A binder for this site on the VRR-NUC domain-containing protein had to deal with a chemically mixed surface, where acidic and basic side chains lay among aromatic and aliphatic ones across helices, strands and loops. Covering the oily parts risked burying a charge without a partner. All structures and effects described here came from computational prediction, and real binding may differ.

The target sequence was: MKETTLEKYLVKEITKLNGLCLKWVAPGTRGVPDRIIIMPEGKTYFVEMKQEKGKLHPLQKYVHRQFENRDHRVYVLWNKEQVNTFIRMVGGTFGD

The starting binder, a nanobody, was: EVQLVESGGGLVQAGGSLRLSCVASGINVKFYDLAWYRQPPGNERDWVATIEDTITKYADSVKGRFTVSRDNAKNTLYLQMNSLEPEDTATYYCWDWYNRIWGQGTLVTVSS

In silico complex, binder last:
Amino acid sequence: MKETTLEKYLVKEITKLNGLCLKWVAPGTRGVPDRIIIMPEGKTYFVEMKQEKGKLHPLQKYVHRQFENRDHRVYVLWNKEQVNTFIRMVGGTFGD
Amino acid sequence: EVQLVESGGGLVQAGGSLRLSCVASGINVKFYDLAWYRQPPGNERDWVATIEDTITKYADSVKGRFTVSRDNAKNTLYLQMNSLEPEDTATYYCWDWYNRIWGQGTLVTVSS
């Protein structure tokens, strides 16, 4: 699955849930996650999209660790099944 | 360095139960998607169960019999296996999607 196709699918599904799936940059800080996701009720998620055969760059791993040290998870999504599971989780109102 | 260490395998009679453990080091399991796979003798590794944040998922062949769970305080992933069948005989592996690593495996043998 191409990374760009999977990312477009994520954007579409998050938009359906009344969320914002924004591409972002942090000037001066390389390796931030690809997407910040803003959901209703004040919920924020960070997502890194990866092709299933891809690798996380060491700088990305370092930045992800900095997020984790502040109790913020970076969700790394490698395939469509993981994207669907993420969408189900952030949609929350239908998960039991 | 990230390591996954499975334990809890053994010989069990059909219909019995067993709980496998996967102790993680170098990561906090709270933040990661983790899975169980199994490799029957002479076969490829097959997916068994996944825990992704609050969502659990199971292969059809184990659904209703196996339960995956996580204890964040012990940094451990579990697989509770009930109503075991001879076809469940395999080496069971824990998998970390973030680091793309396997544990060493723990052997489960289910006898008739």

Numbering runs sequentially along each chain, not by an antibody scheme. Substitutions are always in the binder, and the residues named as contact partners belong to the target. The starting nanobody served as the initial lead.

The first design changed F to R at position 31, in CDR1, where the phenylalanine lay against target E68 and R73 and hydrogen-bonded to R73 through its backbone. The substitution was predicted to weaken binding greatly. No reliable pose emerged, perhaps because a flat ring had given way to a flexible positive charge beside R73.

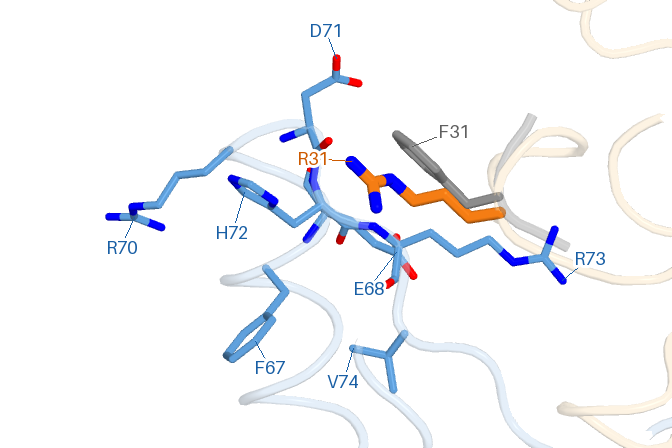
F to R at position 31, overlaid on the earlier pose near target E68, D71 and R73, with the old side chain gray, the new one orange and target residues blue. Throughout, dashed lines are the polar contacts of just the one model drawn; only those that persist from model to model count as bonds in the text.

In CDR3, R to V at position 100 replaced an arginine that rested on target W78 and hydrogen-bonded to the backbone of target E52. In summary, this was a large predicted setback. The model could not place the binder with confidence. Valine presumably lacked both the reach and the hydrogen-bond donors for this spot.

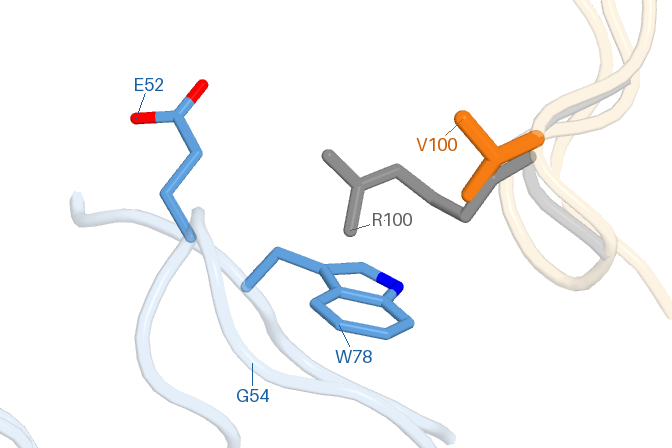
R to V at position 100, overlaid on the earlier pose near target E52, G54 and W78.

The next design combined F to Y at position 31, Y to H at position 32 and, in CDR2, E to W at position 52. The phenylalanine had contacted E68 and R73, the tyrosine had hydrogen-bonded to E68, and the glutamate had touched T85. As a result of these substitutions, predicted affinity increased, and this became the current lead. Binder Y31 kept the ring contacts and added hydrogen bonds to D71 and the E68 backbone, while binder H32 only grazed E68. Binder W52 spread over Y75, L77, Q82, T85 and M89, although binder D33 lost its salt bridge to R73. The new bonds and the wider nonpolar cover may both have helped.

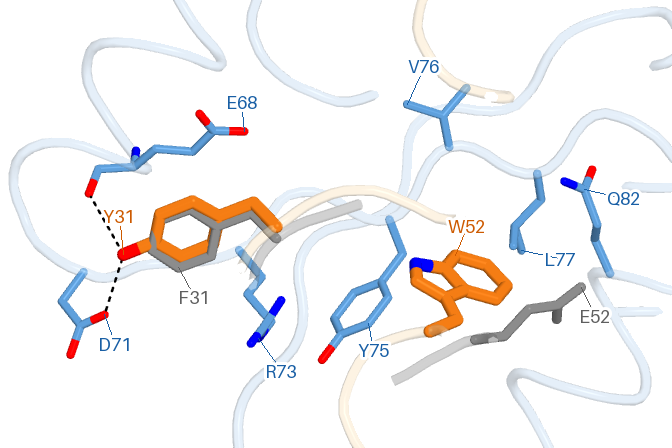
E to W at position 52 and F to Y at position 31, with target E68, D71, R73, Y75, L77 and Q82.

K to R at position 57 altered a CDR2 lysine that formed a salt bridge with target E81 and a hydrogen bond with T85. Predicted binding was essentially unchanged, and the lead stayed. Arginine kept both interactions and leaned on T85, but its closeness to the like charge of R88 may have offset any gain.

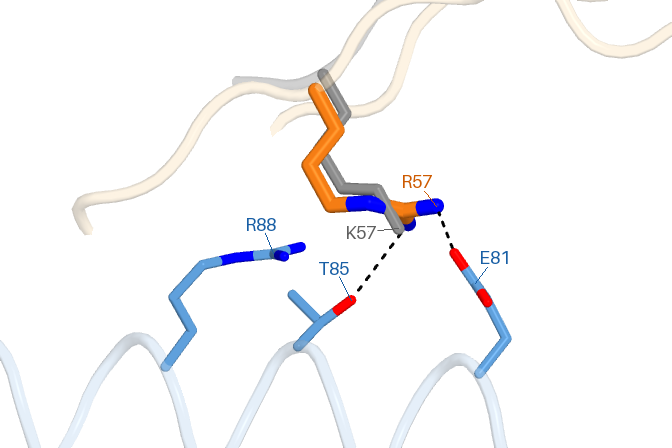
K to R at position 57, with target E81, T85 and R88.

Y to R at position 98 removed a CDR3 ring that sat among target L56, K61, H64 and V76 and hydrogen-bonded to H64. The prediction amounted to a setback. Arginine still touched L56 and V76 and reached E68 and the V74 backbone, but it gave up K61 and H64. Its new salt bridge apparently could not replace the fit of the ring.

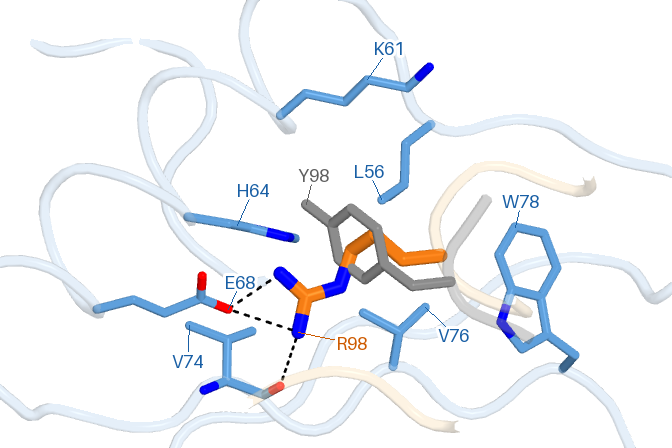
Y to R at position 98, with target L56, K61, H64, E68, V74 and V76.

Another design joined W to I at position 52, K to R at position 57 and W to N at position 97. The first tryptophan had covered the patch around Y75 and M89, the lysine had engaged E81 and T85, and the second tryptophan had rested on W78. With these substitutions, predicted affinity held about level, and the lead was retained. Isoleucine touched only T85, and arginine behaved as before. Binder N97 hydrogen-bonded to Q82 and, through its backbone, to W78, while binder D33 regained R73. Polar gains may have balanced the lost aromatic surface.

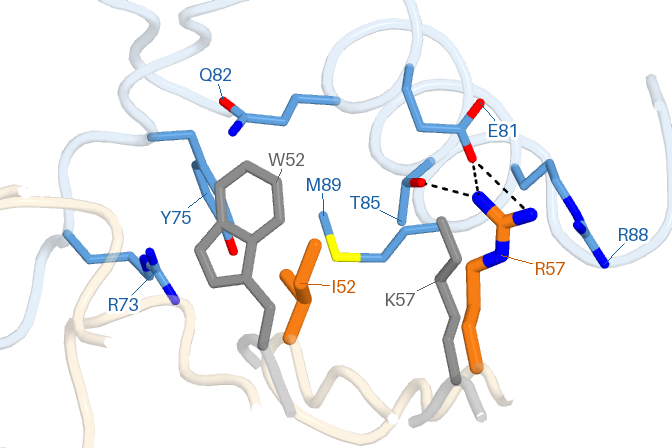
W to I at position 52 and K to R at position 57, with target Y75, E81, Q82, T85, R88 and M89.

R to N at position 100 again replaced the arginine spanning target W78 and the backbone of target E52. This was expected to weaken binding severely, and no dependable pose was found. Asparagine can donate hydrogen bonds, yet it fared like valine, suggesting that length or positive charge mattered here.

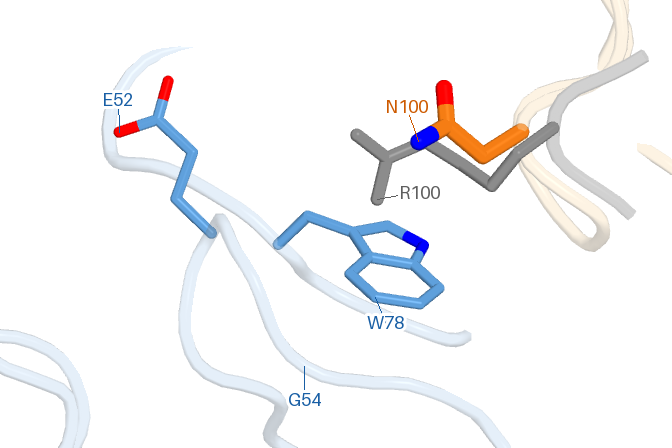
R to N at position 100, with target E52, G54 and W78.

The same R to N at position 100 was then paired with Y to E at position 31 and D to A at position 53. Besides the arginine's contacts, this put in play the tyrosine's hold on E68, D71 and R73 and the CDR2 aspartate's bonds to R73 and Y75. Overall, it was a major predicted setback, without a trustworthy pose. The change at position 100 had done as much alone, so little could be learned about the other two.

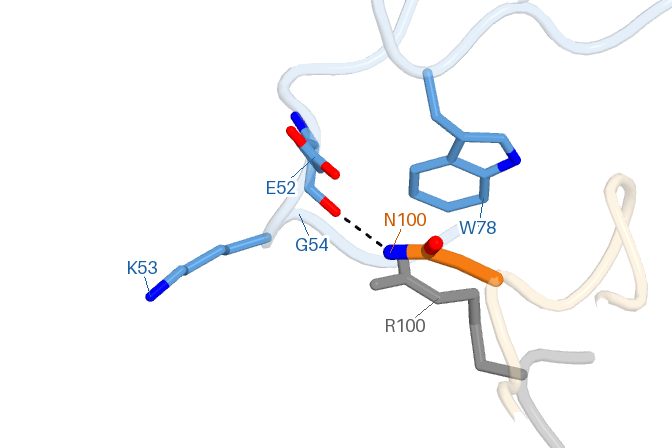
R to N at position 100, with target E52, K53, G54 and W78.

D to S at position 53 came with I to A at position 55 and N to L at position 99. The aspartate had bonded to R73 and Y75, the isoleucine had lain against T85, M89 and F94, and the asparagine had hydrogen-bonded to K61. As a result, computed affinity fell sharply. Serine hardly reached its neighbors, alanine kept only F94, and leucine met K61 without a hydrogen bond. Binder K57 also lost its bond to T85. The thinning of polar contacts was a plausible cause, though no substitution could be singled out.

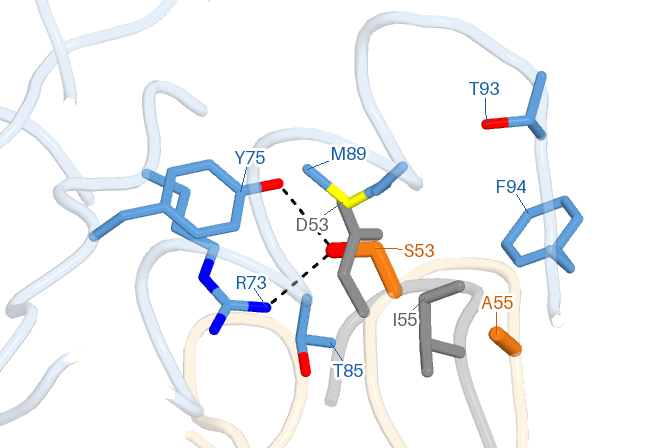
D to S at position 53 and I to A at position 55, with target R73, Y75, T85, M89 and F94.

A further design brought together W to I at position 52, I to A at position 55 and W to N at position 97. The old residues had touched the Y75 patch, the group of T85, M89 and F94, and W78, respectively. The combination strengthened predicted binding and became the current lead. The pose shifted, setting binder I52 against M89 and F94 and binder A55 against F94. Binder N97 hydrogen-bonded to Q82, W78 and the V76 backbone, and binder D33 recovered its salt bridge to R73. The substitutions at 52 and 97 had been neutral alongside arginine at 57, and the one at 55 had appeared in a poor design, so the benefit probably depended on their combination.

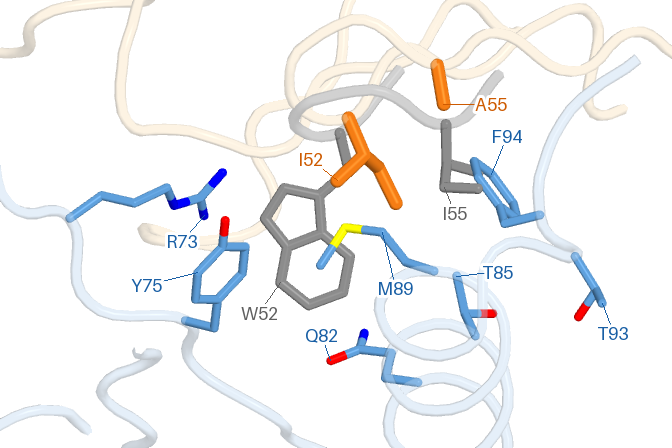
W to I at position 52 and I to A at position 55, with target Y75, T85, M89 and F94.

Y to I at position 31 took out the tyrosine that lay across target E68, D71 and R73 and hydrogen-bonded to each. The verdict was a large predicted setback. The binder had no convincing placement, possibly because a branched aliphatic side chain offered neither a flat face nor a hydroxyl.

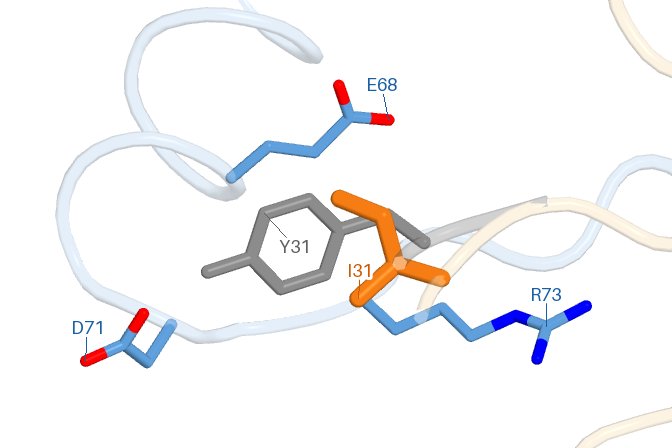
Y to I at position 31, with target E68, D71 and R73.

D to Y at position 53 was tried with N to S at position 97 and N to P at position 99. The aspartate had bonded to R73 and Y75, the first asparagine had bonded to V76, W78 and Q82, and the second had only brushed K61. Following these substitutions, predicted affinity dropped steeply and the pose became uncertain. The lost charge or a proline constraining CDR3 could have been responsible, but the effects were not separable.

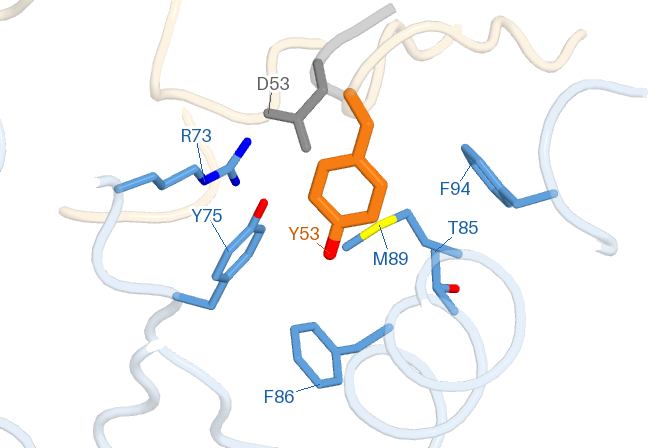
D to Y at position 53, with target R73, Y75, T85, F86, M89 and F94.

Y to I at position 31 returned alongside Y to F at position 58 and Y to W at position 98. These tyrosines had contacted, in order, the charged cluster around D71, target D96, and the surface formed by L56, H64 and V76. The set greatly weakened modelled binding and left no credible pose. Since isoleucine at 31 had done this alone, the aromatic exchanges could not be judged.

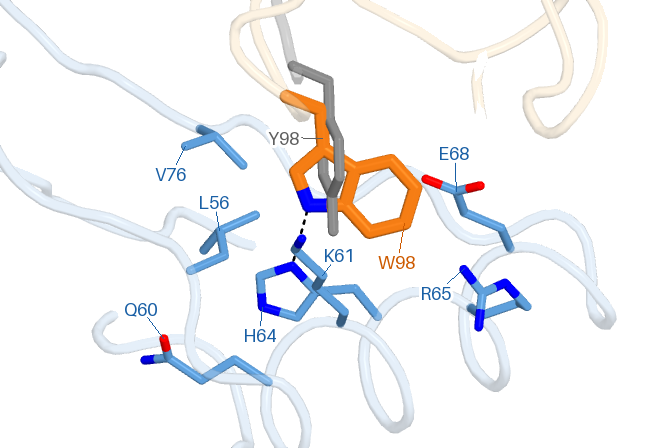
Y to W at position 98, with target L56, K61, H64 and V76.

Y to K at position 31 put a positive charge where the ring had met E68, D71 and R73. In sum, it was a severe predicted setback. Lysine kept the hydrogen bonds involving backbone atoms and formed a salt bridge with D71, but the ring's close contacts disappeared and binder K30 lost its own bridge to D71. The new charge seemed merely to have taken over its neighbor's partner.

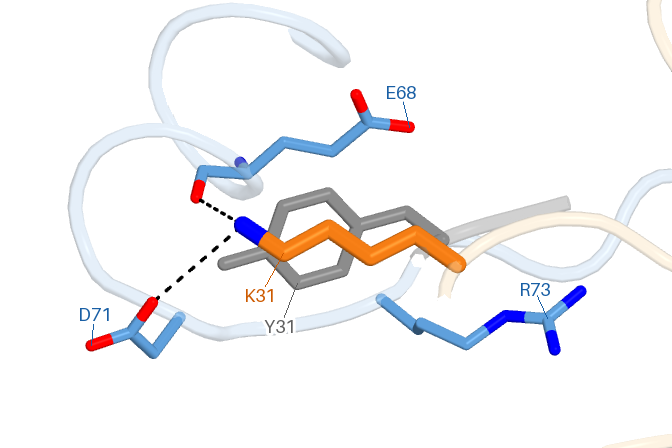
Y to K at position 31, with target E68, D71 and R73.

The next design made Y to F at position 31, D to Y at position 33 and N to S at position 97. The tyrosine had bonded to E68, D71 and R73, the aspartate had paired with R73, and the asparagine had bonded to V76, W78 and Q82. As a result, expected affinity decreased greatly. Phenylalanine kept the ring contacts without the hydrogen bonds, binder Y33 lay against Q82 with no salt bridge, and serine retained W78 and Q82 but not V76. These polar losses may have added up.

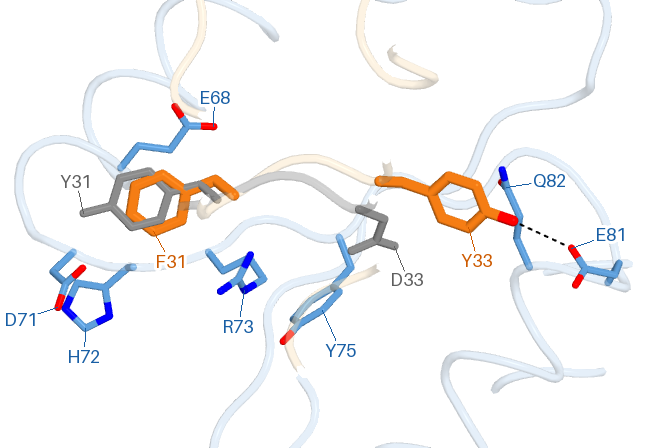
Y to F at position 31 and D to Y at position 33, with target E68, D71, R73 and Q82.

Y to L at position 31 also replaced the ring and hydroxyl facing E68, D71 and R73. It weakened predicted binding, though less drastically than isoleucine or lysine had. Leucine still touched these residues and kept its backbone bond to R73, but the bonds to E68 and D71 were gone, as was the salt bridge from binder K30. Nonpolar bulk apparently did only part of the tyrosine's job.

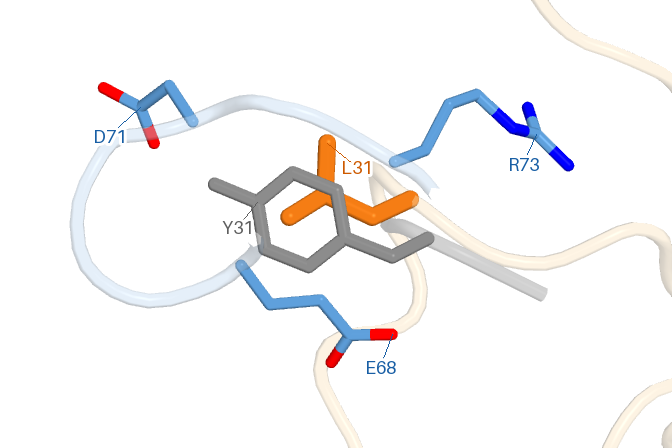
Y to L at position 31, with target E68, D71 and R73.

T to I at position 50 was combined with K to H at position 57 and Y to N at position 98. The threonine had scarcely met F94, the lysine had lain against F94 and D96 near R88, and the tyrosine had contacted L56, H64 and V76. Taken together, they were a large predicted setback. Isoleucine reached Q82 and histidine hydrogen-bonded to D96, but asparagine kept only V76, and binder I52 left M89 and F94. Losing the ring at 98 may have contributed, as the earlier arginine there also suggested.

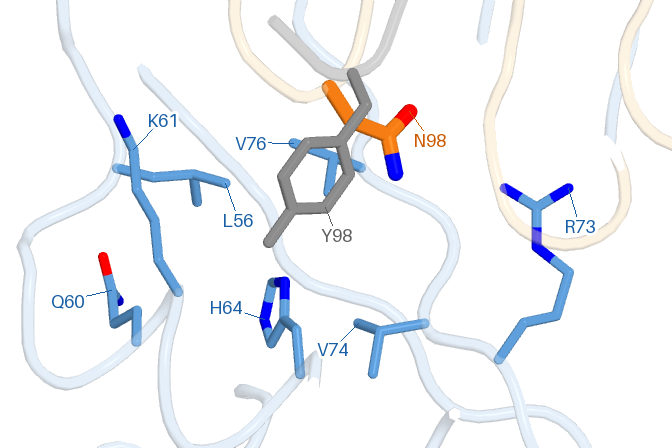
Y to N at position 98, with target L56, H64 and V76.

D to F at position 53 exchanged the aspartate bonded to R73 and Y75 for a nonpolar ring. With this substitution, predicted affinity decreased. Phenylalanine touched R73, Y75, L77, T85, F86 and M89, but the pose moved and binder Y31 lost its bond to the E68 backbone. The broader contact apparently did not repay the lost polar bonds and the displacement.

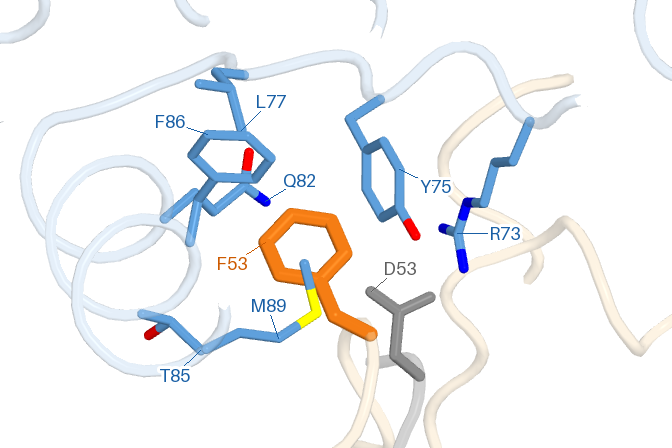
D to F at position 53, with the old binder overlaid on the new pose near target R73, Y75, L77, F86 and M89.

I to S at position 51 changed a CDR2 residue that had no consistent contact with the target. The substitution strengthened predicted binding, making this design the current lead. Serine made no lasting contact either, but binder K57 formed a salt bridge with D96 and no longer sat near R88. The effect was presumably indirect, perhaps through an adjustment of the loop, as no contact at position 51 explained it.

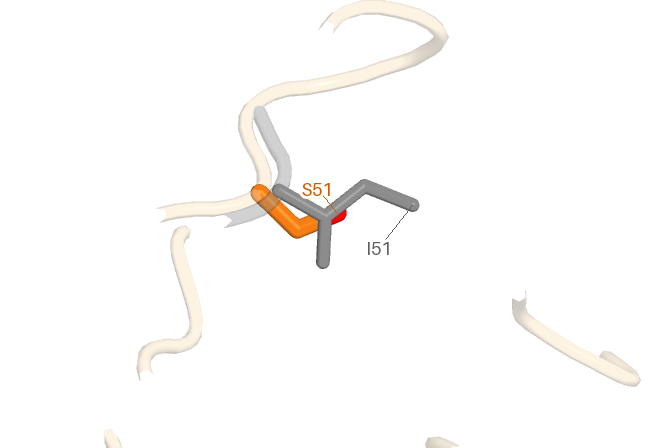
I to S at position 51, with no target residue near enough to be drawn.

That design was the best overall, with a confidently modelled interface and much stronger predicted binding than the start. It carried Y31, H32, S51, I52, A55 and N97 as its substituted residues.

Its sequence was: EVQLVESGGGLVQAGGSLRLSCVASGINVKYHDLAWYRQPPGNERDWVATSIDTATKYADSVKGRFTVSRDNAKNTLYLQMNSLEPEDTATYYCWDNYNRIWGQGTLVTVSS

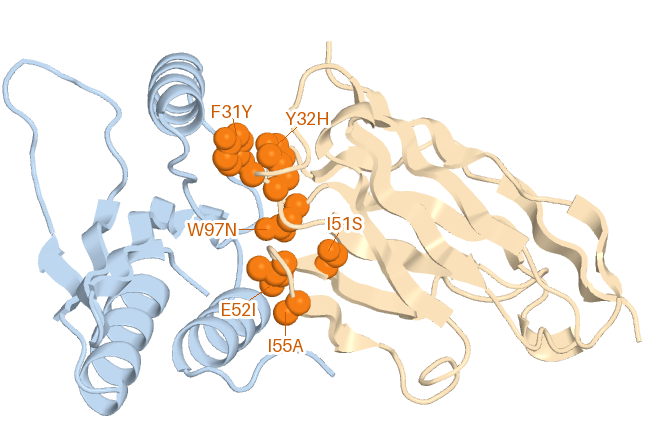
The whole final complex, with the target pale blue, the binder pale orange and the side chains that differ from the start shown as orange spheres.

The predictions favored a binder that met this target with both close fit and polar partners. The clearest preferences were tyrosine at position 31, offering a ring and hydrogen bonds to target E68, D71 and R73, and arginine at 100, long enough to span target W78 and E52. Aspartate at 53, facing R73 and Y75, and tyrosine at 98, against L56, H64 and V76, also outperformed their replacements. Binder K30 and D33 supplied complementary charges for D71 and R73, while binder T56, K57, Y58 and framework K63 gathered around D96. Modest nonpolar side chains at 52 and 55 suited the M89 and F94 patch when combined with a hydrogen-bonding asparagine at 97, and serine was preferred to isoleucine at 51. The predictions argued against charged or aliphatic residues at 31, short ones at 100, and giving up the charge at 53 or the ring at 98, even in exchange for new contacts.